# Tuning a minibinder against SirA

The target is the sporulation inhibitor of replication protein SirA from Virgibacillus.

Target sequence: MYTYSVYWINEEVAKHYFHKSDILYRFLRDYQNNPDRIDLITQFEYITNSFSEKKLVTHFKKQYREQKVLIKINSPRIEIYKDTTSISLHISEKQLEFRCKTLQDAEEILFPILRKFQPILFITGINIDNYGWISPVIISSNYQEKQVLYSHL

Starting binder: GMTFQELFRSARASDNVYFLFDLHKQLKNHPERFGYTDEEIRKSKRVFDNAFFRFIRYYHDPEVIARRAAQ

Predicted starting complex, target first:
Amino acid sequence: MYTYSVYWINEEVAKHYFHKSDILYRFLRDYQNNPDRIDLITQFEYITNSFSEKKLVTHFKKQYREQKVLIKINSPRIEIYKDTTSISLHISEKQLEFRCKTLQDAEEILFPILRKFQPILFITGINIDNYGWISPVIISSNYQEKQVLYSHL
Amino acid sequence: GMTFQELFRSARASDNVYFLFDLHKQLKNHPERFGYTDEEIRKSKRVFDNAFFRFIRYYHDPEVIARRAAQ
């Protein structure tokens, strides 16, 4: 099981770092690893937007009911079940946190719903060195296998 | 209070994260105290974004970090 954080980066910062996602990732890792550093906290608060738990839960209920995917909501936790796959999601004001066996599972049952809610989110691994944007920019080649996270556009 | 020109000059020159963030919070929470127009408030956001980009580049850009370590 791997754990990931989801951040809603403000638009101007996202535009600036869209093609330099490694720098944004380094900052977020430093923030995550230094919870007592007030300078990192203030910078993090500046660059991030707040999630509305109420709007997010409403969106999830609508989208998953339409797809006939089972969800269990015990706020701030949401558990999503499809076939033999499950994803646990925890909602906070400044981040979402989800657990999955593979990112392909997340792409199948979580990421499309998140993209409809907010098309540009930044995802970082907690216990795995992986990161990227949930949505692609225009990519000139369509040969490559579909990527789950977009970090080297 | 601080004029928009003074704000612009101070934010561009400042290396003090706490000064800039406190100023940003005051503008966000109490914009009426500054007497800025809506256009000036929108322009002030670019000032703070650029200051933030300067800080994050200095501390988290591997090329910049490597150059500092090589001095």

Every structure and every change in binding described here is a computed prediction, not a measurement.

## Binder helices 2, 3 and 4

The first candidate, F52M/H60E, trades two rings on binder helix 3 for a flexible methionine and an acidic glutamate. The starting binder cannot be placed reliably on SirA, so the partners of all its residues are unknown. Predicted affinity falls. The candidate's placement is also uncertain, leaving no contacts to explain the drop.

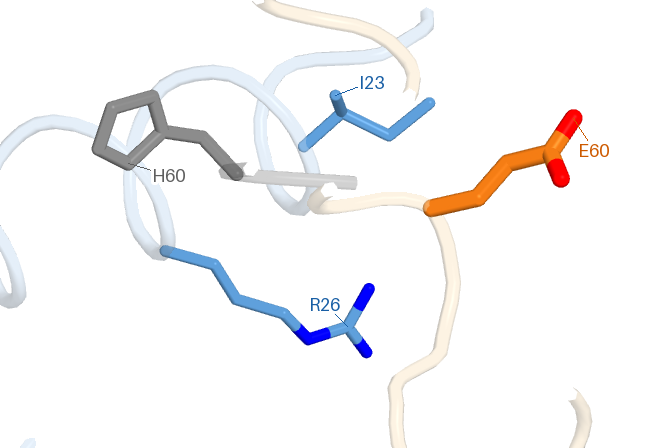
H60E near target I23 and R26, with the old binder laid onto the new pose, the old side chain in gray, the new one in orange and target residues in blue. Only one of the repeated predictions is pictured each time, with dashes for its possible hydrogen bonds; the discussion ignores those that don't recur across predictions.

Y18N/F52Q, again made from the starting sequence, replaces an aromatic residue on each of helices 2 and 3 with a polar amide. The pair is predicted to be deleterious. No dependable pose emerges, though losing surface that could be buried against SirA is a plausible cost.

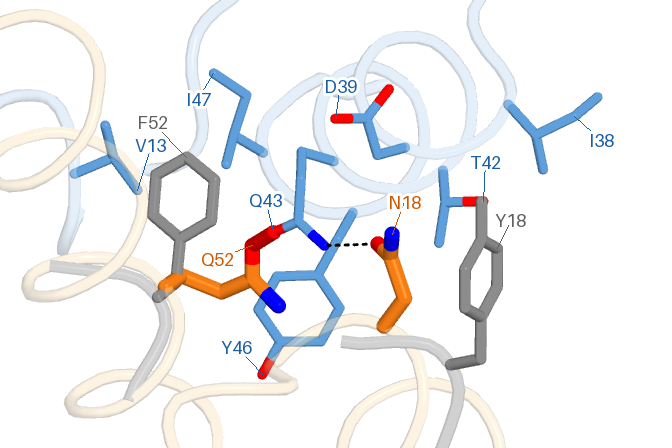
Y18N and F52Q with target V13, I38, D39, T42, Q43, Y46 and I47.

P62T puts threonine in place of the proline that opens helix 4. The calculation disfavors it. The binding mode stays unresolved, but proline often suits the start of a helix, and its rigidity may be useful here.

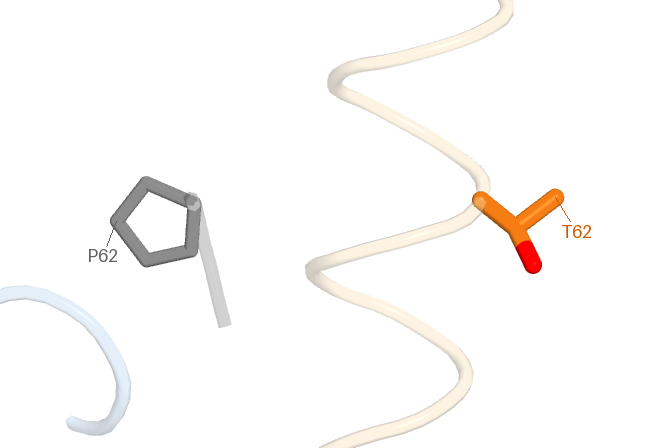
P62T, with the old binder laid onto the new pose and no target residue close enough to draw.

On helix 2, F21A cuts a phenylalanine back to a methyl group. Predicted binding is weaker. Without a trustworthy pose, it is unclear whether the ring is missed at the interface or within the binder.

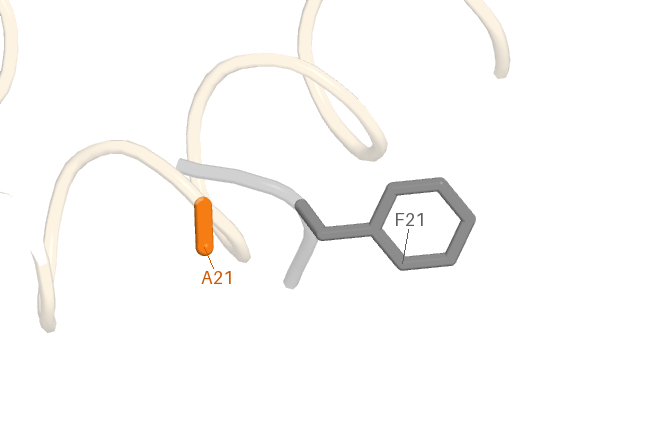
F21A, with the old binder overlaid on the new pose and no target residue within drawing range.

F52M/P62Q pairs the helix 3 methionine with a glutamine at the start of helix 4. Together they are predicted to destabilize the complex. The binder again has no settled position, and the two effects cannot be separated.

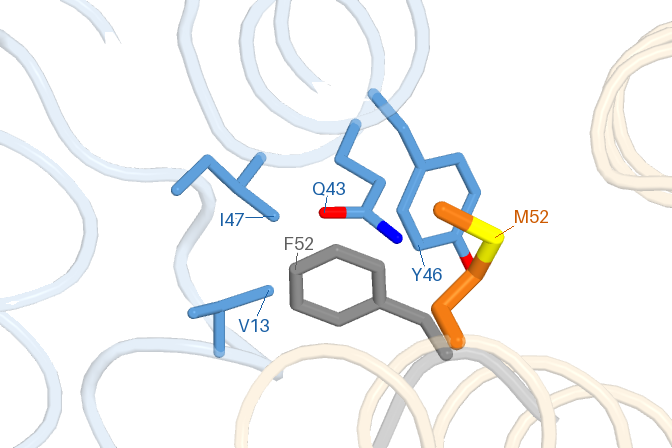
F52M with target V13, Q43, Y46 and I47.

Y18E/H60Y swaps a tyrosine on helix 2 for an acid and adds a tyrosine at the end of helix 3. Predicted affinity drops, and the model is too uncertain to show why.

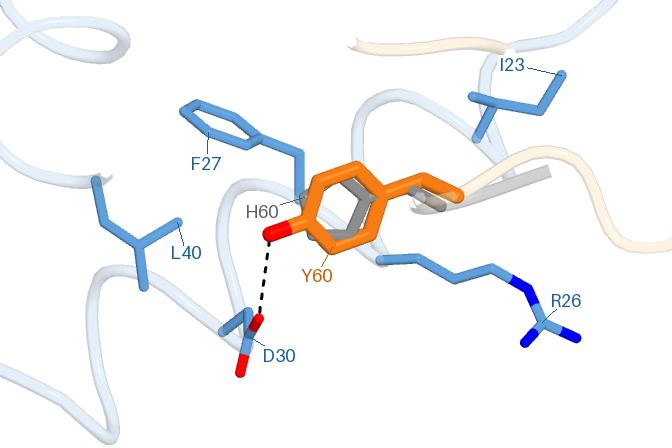
H60Y with target I23, R26, F27, D30 and L40.

Y18W/P62E enlarges the ring at binder position 18 and replaces the proline with glutamate. This candidate is disfavored by the calculation. Its contacts are unresolved, and since the proline changes too, tryptophan cannot be judged on its own.

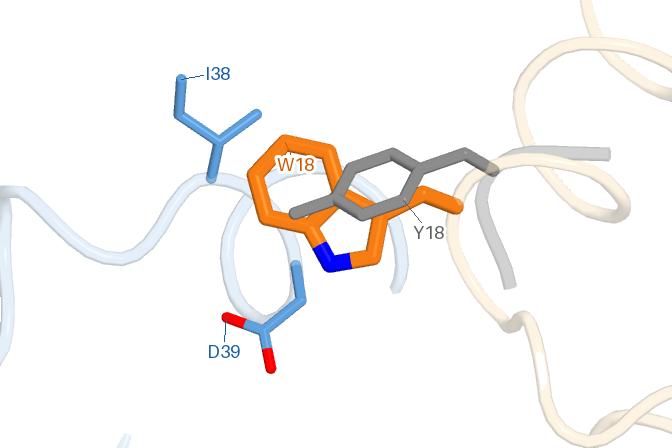
Y18W beside target I38 and D39.

H24T/H60V exchanges histidines on helices 2 and 3 for smaller, beta-branched residues. Weaker binding is predicted. There is no reliable interface to inspect, although threonine and valine both offer less reach than histidine and neither is a strong helix former.

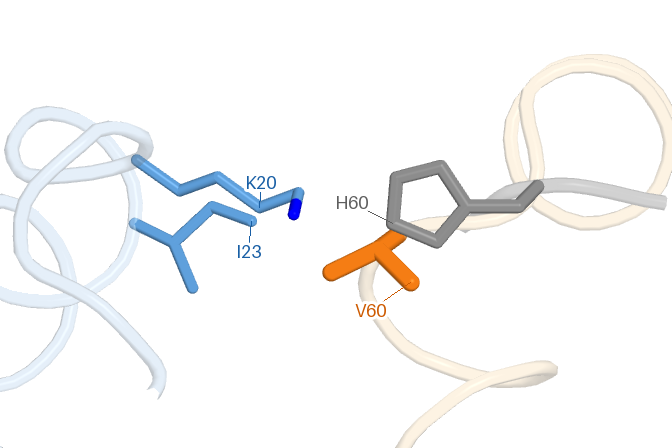
H60V near target K20 and I23, with the old binder laid onto the new pose.

P62S places a small, polar serine at the head of helix 4. The mutation is predicted to be deleterious, and the pose remains uncertain. All four replacements of this proline have fared worse, two of them as single mutations, which fits a role in shaping the backbone. The starting design is still the parent sequence.

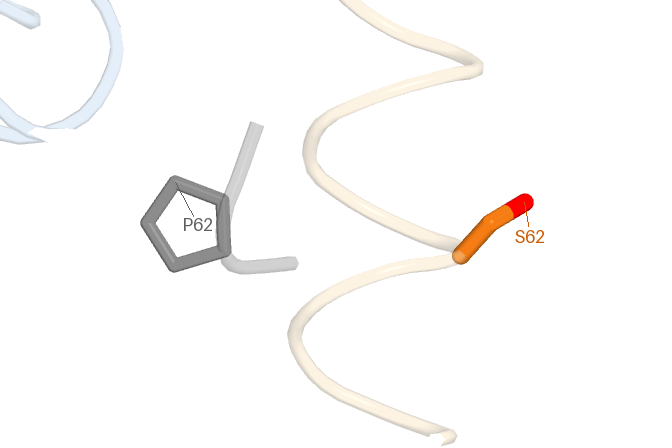
P62S, with the old binder superimposed on the new pose and no target residue near enough to show.

## Helix 3 and the target's tyrosines

F48I changes a helix 3 phenylalanine, whose partners are likewise unknown, to a more compact isoleucine. Predicted affinity rises sharply, and this candidate becomes the parent sequence.

The binder now takes a defined position on SirA, yet its I48 makes no consistent contact with the target. The benefit is therefore probably indirect. The larger ring may have disturbed the packing of the binder's helices or obstructed their approach to SirA.

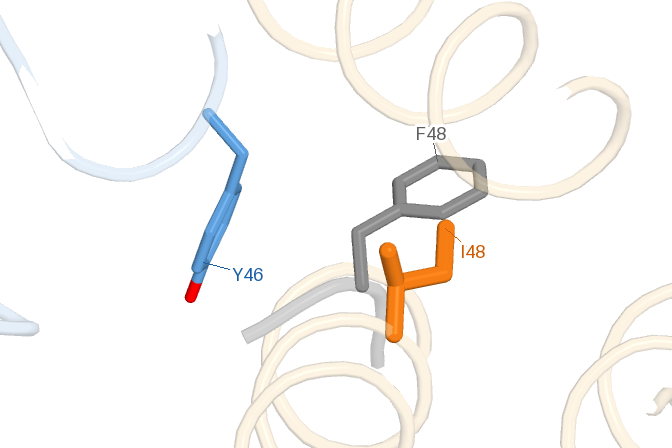
F48I beside target Y46.

In the new parent sequence, binder F52 rests against target Y46, and F52H substitutes a smaller, more polar ring. The change is predicted to destabilize the complex severely. The defined pose disappears, suggesting that a ring alone is not enough and that this spot needs the broad hydrophobic face of phenylalanine. The earlier methionine and glutamine candidates agree with that reading, though each carried a second mutation.

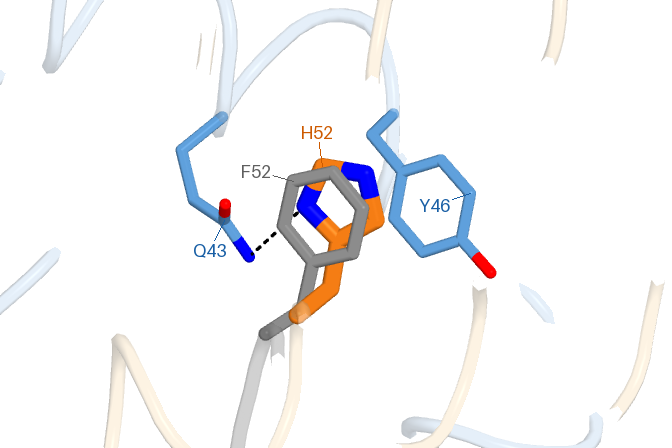
F52H with target Q43 and Y46.

R57D reverses a charge farther along helix 3, where the binder's arginine only grazes target Y17. Predicted binding is much stronger, and the mutation joins F48I in the parent sequence.

Binder D57 forms a hydrogen bond to target Y17, and contacts appear in both directions along the helix. Binder I48 now leans on target Y46, while hydrogen bonds involving the backbone link binder D49 to target Y46 and binder H60 to target R26. A short carboxylate is a good acceptor for a tyrosine hydroxyl, and removing the long arginine may also let the whole helix seat better.

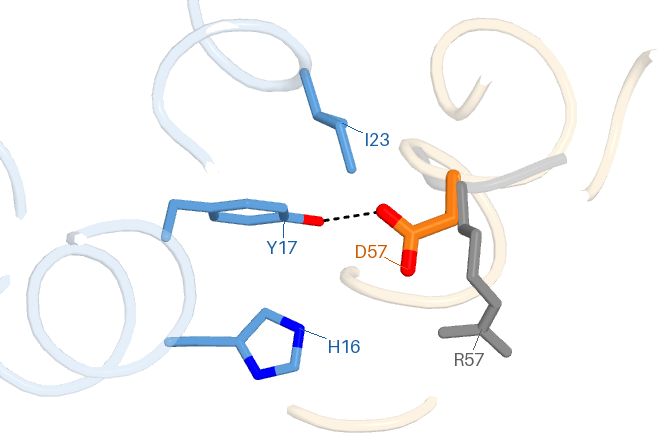
R57D with target H16, Y17 and I23.

## Around the target's I38 to Q43 patch

Y18L/D57V makes two hydrogen-bonding residues aliphatic. Binder Y18 lies against target I38, D39 and T42 and bonds to the backbone of that D39, while binder D57 bonds to target Y17. The calculation strongly disfavors the pair.

The binder can no longer be placed with confidence. Neither new side chain can form a hydrogen bond, so the candidate may lose anchors on two helices at once. How much each loss matters is unknown.

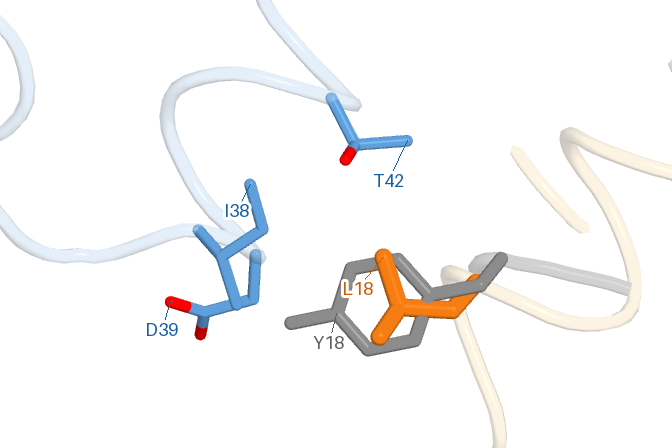
Y18L with target I38, D39 and T42.

F8L/F55I trims two phenylalanines to smaller hydrophobic residues. Binder F8, on helix 1, has no persistent contact with SirA, and binder F55, on helix 3, just brushes target Q43. The combination is predicted to be beneficial, and both mutations are carried forward.

Binder L8 still lacks a steady partner and I55 still only brushes target Q43. Elsewhere, binder V17 gains packing against target Q43, while binder I56 loses its contact with target Y17 and binder H60 loses its backbone hydrogen bond with target R26. This mixed exchange does not clearly explain the gain. The binder's helices may fit together better, but neither mutation can be credited alone.

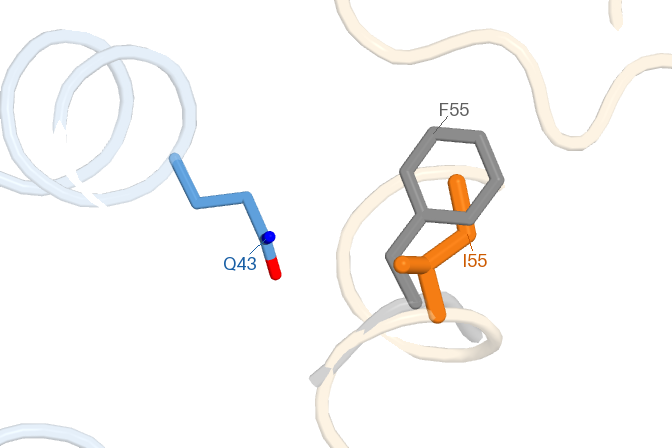
F55I beside target Q43.

V17R/F52V alters two binder residues that share target Q43. V17, on helix 2, also touches target D39 and T42, and F52 also touches target Y46. Predicted affinity falls steeply.

Binder R17 makes a salt bridge with target D39 and keeps Q43 but loses T42, while binder V52 reaches only target Y46. Binder F21 gives up target E45, and binder I56 trades target F27 for Y17 and Q43. Binder F53 gains a backbone hydrogen bond with target Y17. The new interactions apparently cannot repay the disturbed packing, which could stem from the bulky arginine, the undersized valine or both.

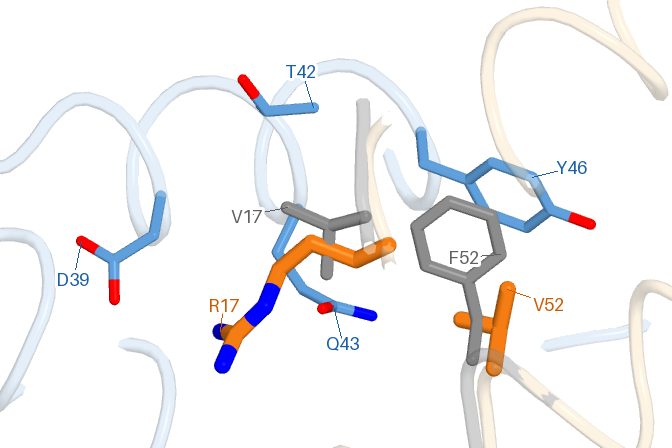
V17R and F52V with target D39, T42, Q43 and Y46.

## Toward target R26, F27 and D30

V17S/H60L puts serine in place of the valine that sits on target D39, T42 and Q43. It also gives leucine the spot where binder H60 lies against target R26 and F27 and hydrogen-bonds to D30. Predicted binding is far weaker.

Binder S17 touches target T42 and hydrogen-bonds to Q43, but no longer packs against D39 or Q43. Binder L60 keeps target R26 and F27 and adds a backbone hydrogen bond with R26, but loses the bond to D30. Binder I56 also slips off target F27, although binder D49 now touches target E12, and binder D57 bonds to target H16 and presses against Y17. Reduced hydrophobic cover at binder position 17 and the missing bond to target D30 are both plausible costs.

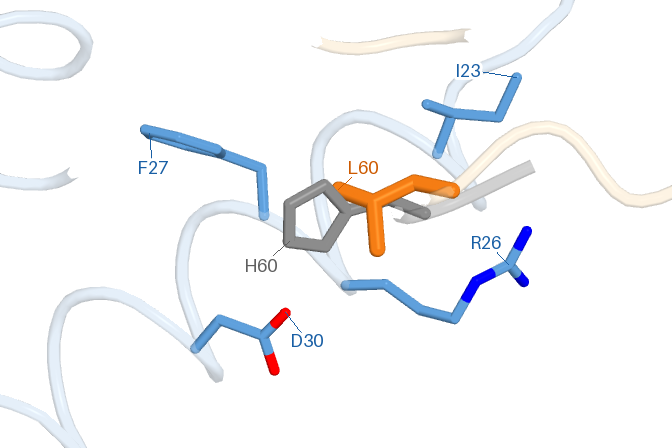
H60L with target I23, R26, F27 and D30.

H60Y, by itself, offers a larger ring to the histidine's partners, target R26, F27 and D30. It is predicted to be about neutral, so the parent sequence keeps histidine.

Binder Y60 packs against all three and preserves the hydrogen bond to target D30. Meanwhile binder I56 exchanges target F27 for Y17 and I47, and binder F52 loses target Q43. Either ring seems able to combine packing with a polar contact, with gains and losses roughly cancelling. This hints that Y18E was the costly half of Y18E/H60Y, although that candidate had a different parent sequence.

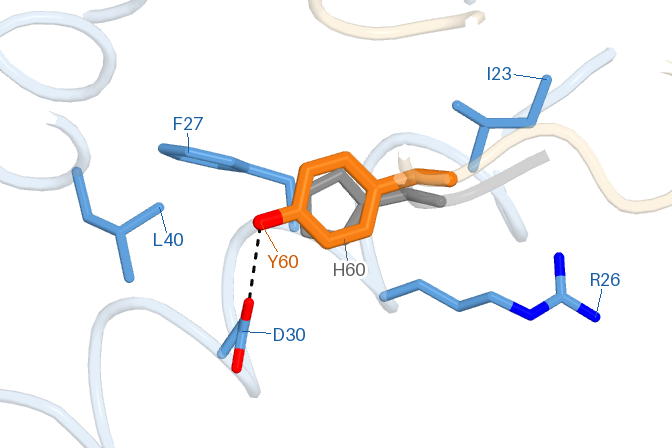
H60Y among target I23, R26, F27, D30 and L40.

## The whole interface

The best design overall carries F8L/F48I/F55I/R57D. Its predicted binding is far stronger than that of the starting binder, and its interface is modelled with confidence.

Final sequence: GMTFQELLRSARASDNVYFLFDLHKQLKNHPERFGYTDEEIRKSKRVIDNAFFRIIDYYHDPEVIARRAAQ

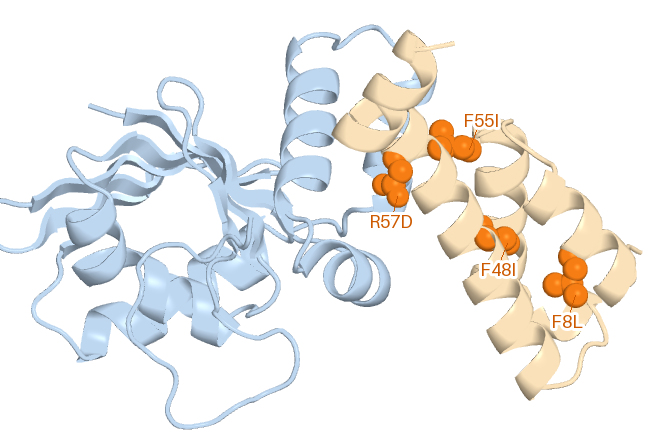
The final complex, with the target in pale blue, the binder in pale orange and side chains that differ from the start as orange spheres.

The predictions favor a binder that lays hydrophobic side chains from helices 2 and 3 across SirA's helices and secures them with a few hydrogen bonds. Target Y46 is the hub, engaged by binder F21, H24, I48, D49 and F52. Single mutations favor phenylalanine over alanine at binder position 21 and over histidine at 52, but isoleucine over phenylalanine at 48. Beside this cluster, the patch from target I38 to Q43 appears to suit a compact hydrophobic residue at binder position 17 and a tyrosine at 18, though that evidence comes from paired mutations.

Farther along helix 3, the calculation prefers a short hydrogen bond acceptor, aspartate, at binder position 57, facing target Y17. At binder position 60 it accepts histidine or tyrosine, rings that can cover target R26 and F27 while bonding to D30. Binder F53, against target V13, H16 and Y17, and binder I56, against target F27, add packing but are never varied. Proline is favored at binder position 62, where it meets target R26, and smaller hydrophobic residues are favored as a pair at binder positions 8 and 55.

The predictions argue against arginine at binder position 57, against replacing that proline, and against shrinking the interface phenylalanines or making them polar. In these candidates, a new salt bridge or hydrogen bond is no guarantee of stronger predicted binding when the packing around it is lost.